User: What is the target, and where does the binder sit?

Expert: It is 8-oxo-dGTP diphosphatase from Gammaproteobacteria, an enzyme that clears an oxidized nucleotide. A nanobody is modelled against a surface of helix, strands and loops. All structures and binding outcomes here are computed, with no measured affinities behind them.

User: Here is the target: MRIPVAVGVVFNEHGQVLVAKRLAHQHQGDCWEFPGGKIEPHENEGQALRRELFEEVGIVVTHHEAWMKVDHDYDDKSVCLIVHKITGFSGEPVGCEGQEVKWVLPSALLSLPFPMANHRIVNALQSSLTSD

And the starting nanobody: EVQLVESGGGLVQAGGSLRLSCAASGSVSNIQFRGWYRQAPGKQRVVVASIDPDDDTLYSNSVKGRFTISRDNAKNTVYLQMNSLKPEDTAVYYCWLIFPSQALYWGQGTQVTVSS

Co-folded model of the target and the binder:
């Protein structure tokens, strides 16, 4: 049984994407990630996305579109990352939990450490740069 | 055009409460989100709370359980009830509106100072 996780790939007007660095004491600490979190039983994907991005990076999501899903099996759990592109938002992103956040060009993501499940998102972003 | 006027700020001792109000005027139909940001000296402006037309509310983790956002549609007013205030809550508080067009309007801000 896979845990549904909403993930937001936030684009700014310069074509950069938002990433956040996991705190050192968290699971897979010191890796970078795209903001997101578990979808609660009473939420749809959009509700979870708006809540998680508001809570984690302090932005109000106004436009999002479903993009891809990533199934991943860890030793102790299985997740389904339900990934949305976010092209409309308000506010300046900040690490609301004390985490470092930054804007990164998609091509520069290849030099950052990500959890294994996020590698498929990073790789898909490389192909998206070349697609029509 | 949209105009936002905040009120209710002031000086309060730690543990105290304040209620902020933000009255909106002008072309204020069809608002997608309303909310509050705050900006402490030398820091970035950060979200505090938001409310949508269905009264779904969101809060930053630093204020959950202490702050409550609400609205009165008849008065085009949004409120922030701030309880159990801490010195860390000291900031200028801005109310904001977001329309479906992504247009964002800010108020001038109201100072909240929490003394220890």
């Amino acid at each position: 049984m896979r845990i549904p996780v909403a993930v937001g790939v936030v684009f700014n007007e310069h074509g950069q994407v938002l990433v956040a660095k996991r705190l050192a004491h968290q699971h897979q600490g010191d890796c970078w990630e795209f903001p997101g979190g578990k979808i609660e039983p009473h939420e749809n994907e959009g509700q979870a996305l708006r809540r998680e991005l508001f809570e984690e990076v302090g932005i109000v999501v106004t436009h999002h579109e479903a993009w891809m899903k990533v199934d991943h099996d860890y030793d102790d759990k299985s997740v389904c990352l339900i990934v949305h592109k976010i092209t409309g938002f308000s506010g300046e992103p900040v690490g609301c939990e004390g985490q470092e956040v930054k804007w990164v060009l998609p091509s520069a993501l290849l030099s950052l450490p990500f959890p294994m499940a996020n590698h498929r998102i990073v790789n898909a972003l490389q192909s998206s740069l070349t697609s029509d | 055009e949209v105009q936002l006027v905040e009120s209710g700020g002031g000086l309060v001792q730690a543990g105290g409460s304040l209620r902020l109000s933000c009255a909106a005027s002008g072309s204020v139909s069809n608002i997608q989100f309303r909310g509050w940001y705050r900006q402490a000296p030398g820091k970035q402006r950060v979200v505090v709370a938001s409310i949508d037309p269905d009264d779904d509310t969101l809060y930053s983790n630093s204020v959950k359980g202490r702050f409550t956002i609400s609205r009165d549609n008849a008065k085009n007013t949004v409120y922030l009830q701030m309880n159990s205030l801490k010195p860390e809550d000291t900031a200028v508080y801005y109310c904001w509106l977001i329309f479906p067009s992504q247009a964002l309007y800010w108020g001038q801000g109201t100072q909240v100072t929490v003394s220890s």

Which residues form the site?

Expert: Numbering each chain sequentially, the target offers helical Gln47, Arg50, Arg51, Phe54 and Glu55; strand residues Val60, Thr62 and Gly88 to Ser90; and loop residues Gly58 and Gly91 to Val94. Each design mutates the parent, the best nanobody so far.

User: What does I98Y/Q102G do in CDR3?

Expert: Predicted binding is much weaker. In the parent, Ile98 rests against target Val60 and Ser90, while Gln102 grazes the surface around target Thr62. The variant has no reliable pose. Tyrosine may be too bulky, though glycine could also loosen the loop.

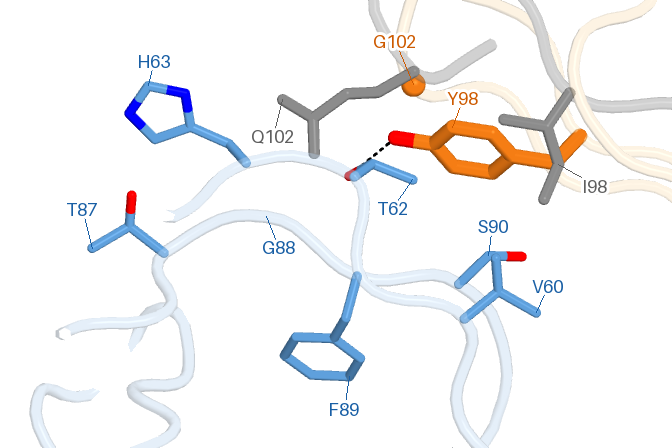
I98Y/Q102G near target Val60, Thr62 and Ser90, with old side chains gray, new ones orange and target residues blue. Only one of the repeated predictions is pictured each time, with dashes for its possible hydrogen bonds; the text counts only contacts that most of the models share.

User: And W96Y/L104E, also in CDR3?

Expert: This pair is expected to enhance affinity greatly and becomes the parent. Leu104 only brushes target Ser90, whereas Glu104 lies against it and forms a hydrogen bond. Trp96 presses on target Val60, while Tyr96 just skims Val60 and Phe54. A carboxylate suits a serine hydroxyl, making Glu104 the plausible contributor, but neither mutation is tested alone.

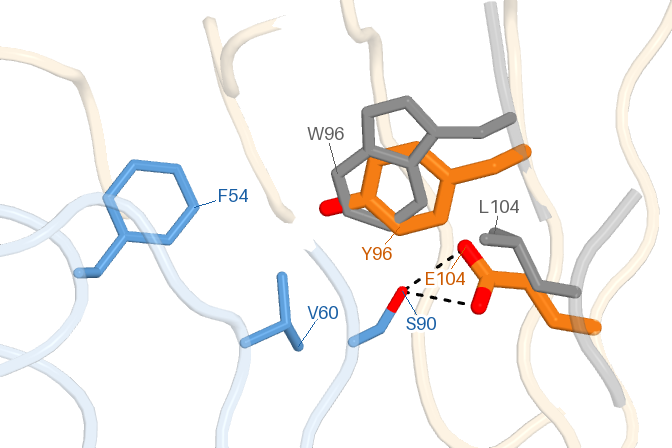
W96Y/L104E beside target Phe54, Val60 and Ser90.

User: How does L58F/Y59V in CDR2 fare?

Expert: It is far less likely to bind, by the model. Leu58 nestles against target Arg50, Arg51 and Phe54, and Tyr59 lightly touches target Phe54 and Glu55. The variant cannot be placed confidently. A rigid ring may fit the helix poorly, or losing tyrosine may unsettle CDR2.

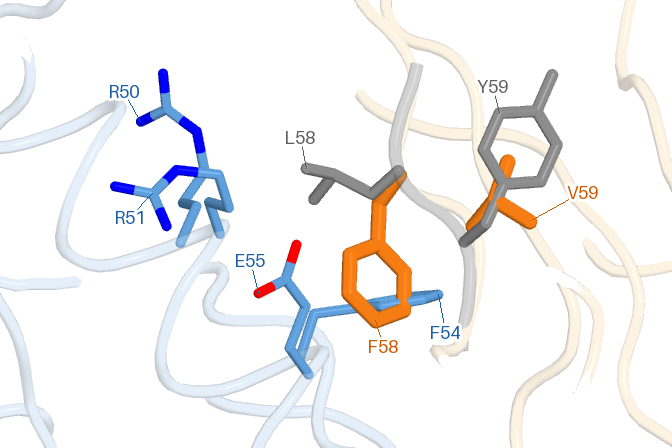
L58F/Y59V laid onto the parent's pose, near target Arg50, Arg51, Phe54 and Glu55.

User: What about I98T/Q102L?

Expert: Predicted binding is much weaker, with no dependable pose. The parent's Ile98 contacts target Val60, and Gln102 skirts target Thr62 and Gly88. Threonine keeps isoleucine's branching but is smaller and polar, perhaps a poor match for valine. Leu102 may share responsibility.

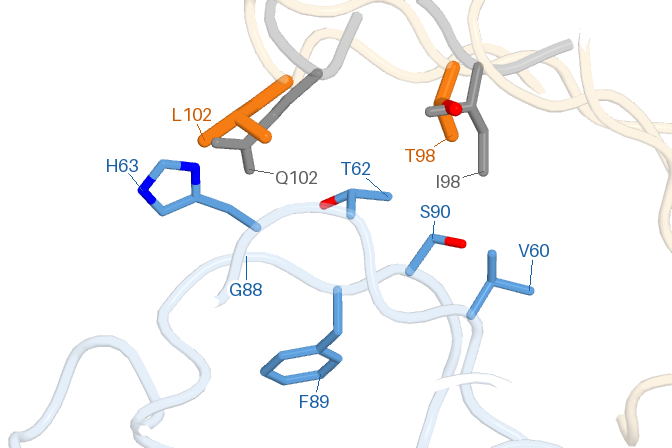
I98T/Q102L near target Val60, Thr62, Gly88 and Ser90.

User: And I98L alone?

Expert: It is expected to reduce affinity sharply. Ile98's contact with target Val60 gives way to an uncertain pose. Leucine has the same size and hydrophobicity but branches farther from the backbone, so shape probably matters here, for the contact or for CDR3's conformation.

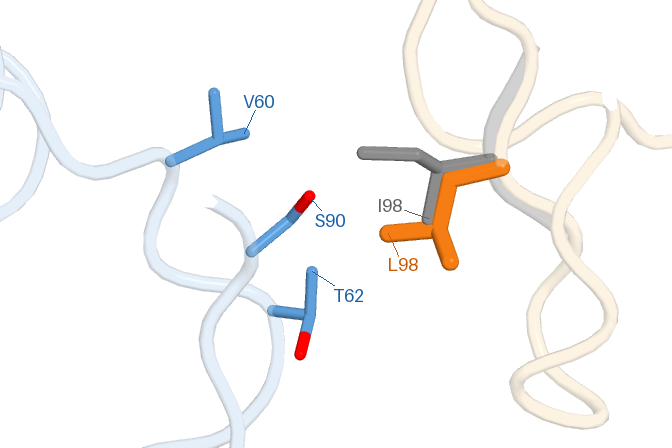
I98L laid onto the parent's pose, near target Val60, Thr62 and Ser90.

User: What happens with D56E in CDR2?

Expert: Predicted binding is essentially unchanged, and the parent stays. Aspartate and glutamate both hydrogen-bond to target Gln47, so the added length seems to offer little in this setting.

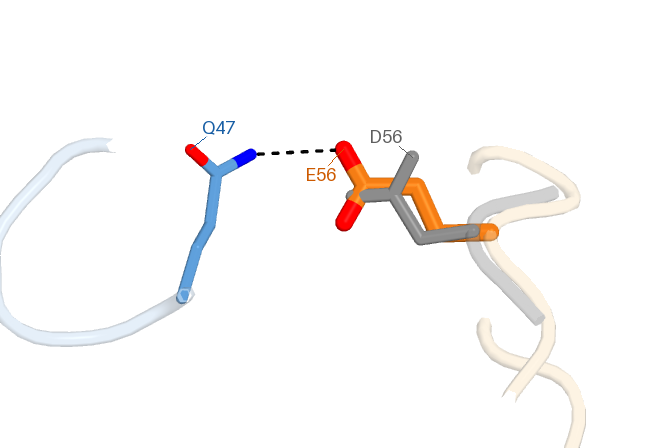
D56E beside target Gln47.

User: How about Q32A/L58W, in CDR1 and CDR2?

Expert: By the model, this design is much less likely to bind. The parent's Gln32 hydrogen-bonds to the backbone of target Thr62, which alanine's side chain cannot do. Tryptophan may also crowd target Arg50, Arg51 and Phe54, where Leu58 fits. With no trustworthy pose, both explanations remain open.

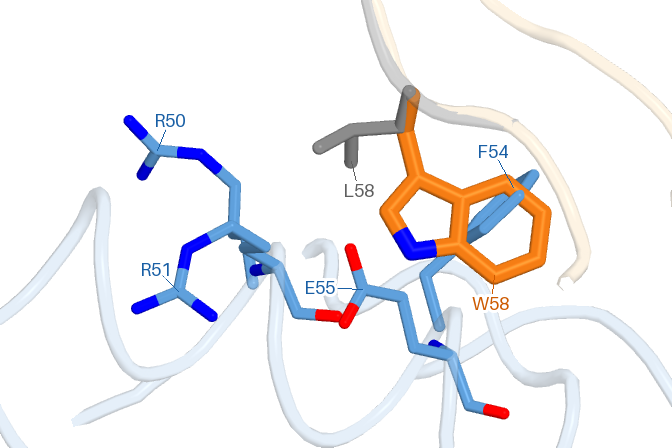
L58W laid onto the parent's pose, near target Arg50, Arg51, Phe54 and Glu55.

User: And Q32Y/E104K?

Expert: A large reduction in affinity is expected, and the pose is unresolved. The mutations replace Gln32, which bonds to target Thr62's backbone, and Glu104, which bonds to target Ser90. Tyrosine's geometry differs from glutamine's, and lysine reverses the charge and cannot accept a hydrogen bond. Either could be responsible.

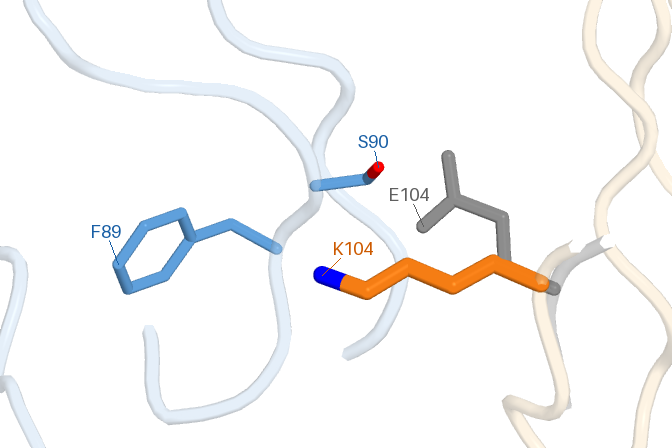
E104K near target Phe89 and Ser90.

User: What does Q102T do?

Expert: The design is about as likely to bind as the parent, by the model, and is not kept. Gln102 grazes target Thr62, His63, Gly88 and Phe89, while threonine brushes only Thr62. Such glancing contacts apparently contribute little.

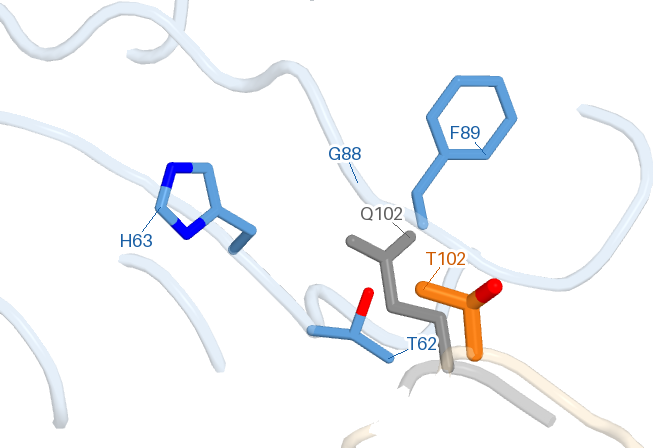
Q102T near target Thr62, His63, Gly88 and Phe89.

User: What about F33V in CDR1?

Expert: Predicted binding is stronger, and this becomes the parent. Phe33 spans target Arg50, Val60 and Thr62. Val33 keeps only the hydrophobic contact with Val60, but the nanobody's Gln32 now settles against target Thr62. Removing the ring may let CDR1 sit more snugly.

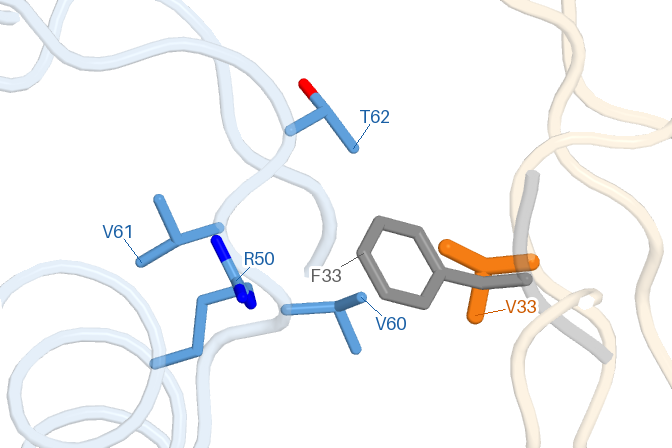
F33V near target Arg50, Val60, Val61 and Thr62.

User: And D56E/Y96W?

Expert: Together they are expected to enhance affinity, giving a new parent. Asp56 by now only grazes target Gln47, whereas Glu56 forms a salt bridge with target Arg50. Tyr96 leans on target Val60; the restored Trp96 covers Val60 and Ser90 and hydrogen-bonds to that serine.

Elsewhere, the nanobody's Val47 gains contact with target Val60, Asn61 meets target Glu55, and Gln102 hydrogen-bonds to target Thr62. Its Ser50 eases off target Phe54, and Ile98 off target Val60. D56E alone is neutral in an earlier parent, but the setting has changed, so the credit stays shared.

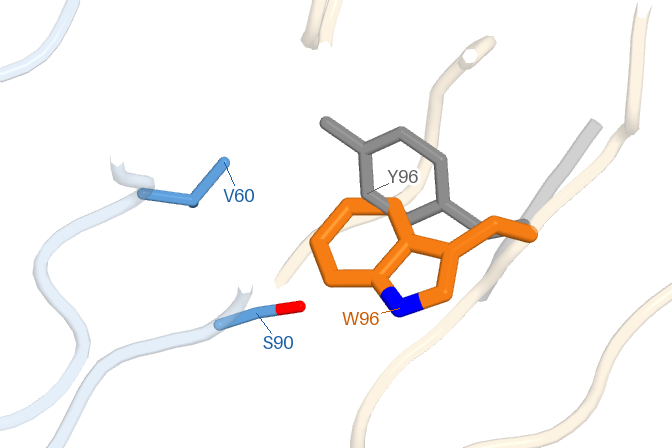
Y96W beside target Val60 and Ser90.

User: How does D55G/Q102G fare?

Expert: Predicted binding stays about level, so the parent remains. Position 55 in CDR2 has no lasting target contact as aspartate or glycine. Gly102 gives up the hydrogen bond to target Thr62, which appears dispensable. That tolerance also hints that Tyr98 is the main problem in I98Y/Q102G, though the parents differ.

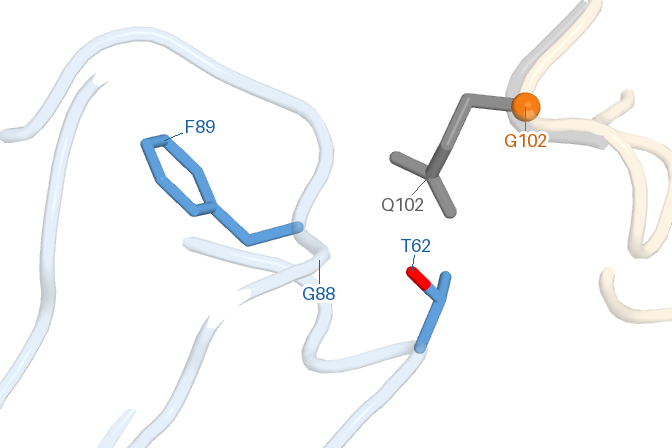
Q102G near target Thr62, Gly88 and Phe89.

User: What about E104D?

Expert: Predicted binding is far weaker. Asp104 still hydrogen-bonds to target Ser90, but the nanobody's framework Tyr37 loses its hydrogen bonds to Ser90 and the backbone of target Gly91, along with its packing on Gly91. The nanobody's Ser50 regains target Phe54, and Ile98 regains target Val60 and Ser90, without compensating. The shorter acid may shift the nanobody to reach the serine, pulling Tyr37 away.

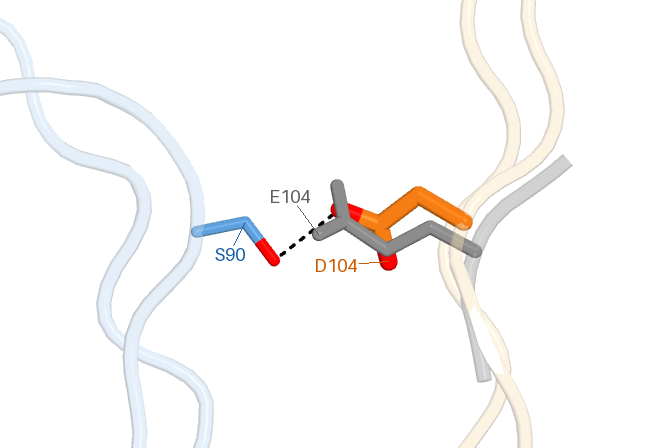
E104D beside target Ser90.

User: And E56D/L58V?

Expert: The model makes this pair much less likely to bind. Asp56 preserves the salt bridge with target Arg50, but Val58 reaches only target Phe54, losing Leu58's contact with Arg50 and Arg51. The nanobody's Tyr37 also leaves target Gly91, and its Gln44 loses a hydrogen bond to target Glu92's backbone. Valine's short reach is the likelier cause, though it is not isolated.

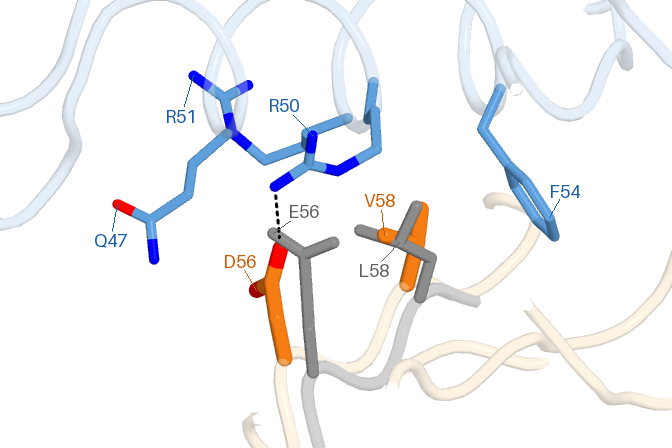
E56D/L58V near target Gln47, Arg50, Arg51 and Phe54.

User: What does S50L/L58I do in CDR2?

Expert: It is expected to reduce affinity substantially, and no convincing pose emerges. Ser50 just touches target Phe54, so leucine may crowd that ring. Isoleucine's different branching may also spoil Leu58's fit against target Arg50, Arg51 and Phe54. Their effects cannot be separated.

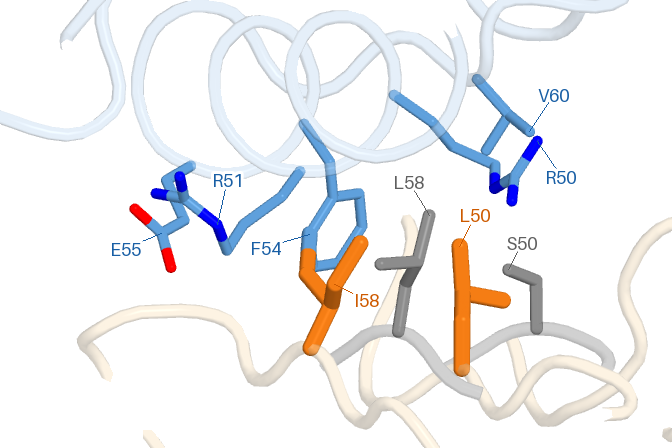
S50L/L58I laid onto the parent's pose, near target Arg50, Arg51, Phe54 and Val60.

User: Which design is best overall?

Expert: It is F33V/D56E/L104E, with position 96 back to tryptophan. Its predicted binding is much stronger than the starting nanobody's, and its interface is confidently modelled.

The sequence is: EVQLVESGGGLVQAGGSLRLSCAASGSVSNIQVRGWYRQAPGKQRVVVASIDPDDETLYSNSVKGRFTISRDNAKNTVYLQMNSLKPEDTAVYYCWLIFPSQAEYWGQGTQVTVSS

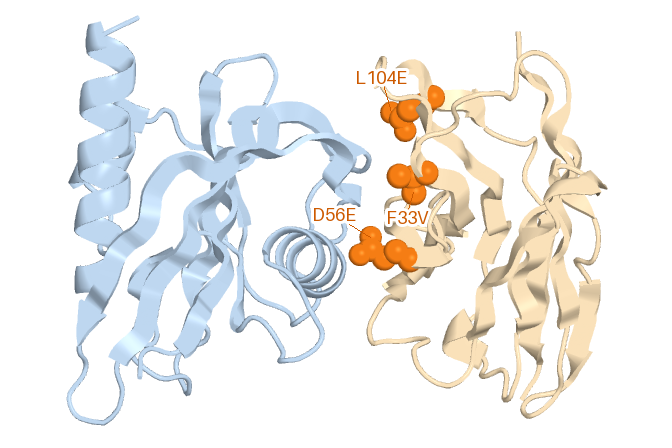
The whole final complex, target pale blue and binder pale orange, with side chains that differ from the start as orange spheres.

User: So what does this target want from a binder?

Expert: The predictions favor a closely fitted hydrophobic center with polar contacts around it. Target Val60 takes the nanobody's small Val33, Val47 and Trp96, while target Phe54 takes Val47 and Leu58. Acidic Glu56 pairs with target Arg50, and basic Lys64 with target Glu55. Gln32's amide bonds to target Thr62's backbone, with Ile98 resting on that threonine. Target Ser90 draws hydrogen bonds from Tyr37, Trp96 and Glu104, and the adjoining loop backbone engages the nanobody's Tyr37 and Gln44.

On the nanobody, the predictions argue against a phenylalanine ring at 33, shortening Glu104, or replacing Ile98, even with leucine. They also favor keeping Leu58 and Gln32, although those change only alongside other mutations. Positions 55 and 102 look tolerant. At the closely fitted positions, matching charge or hydrophobicity appears insufficient without the matching length and branching.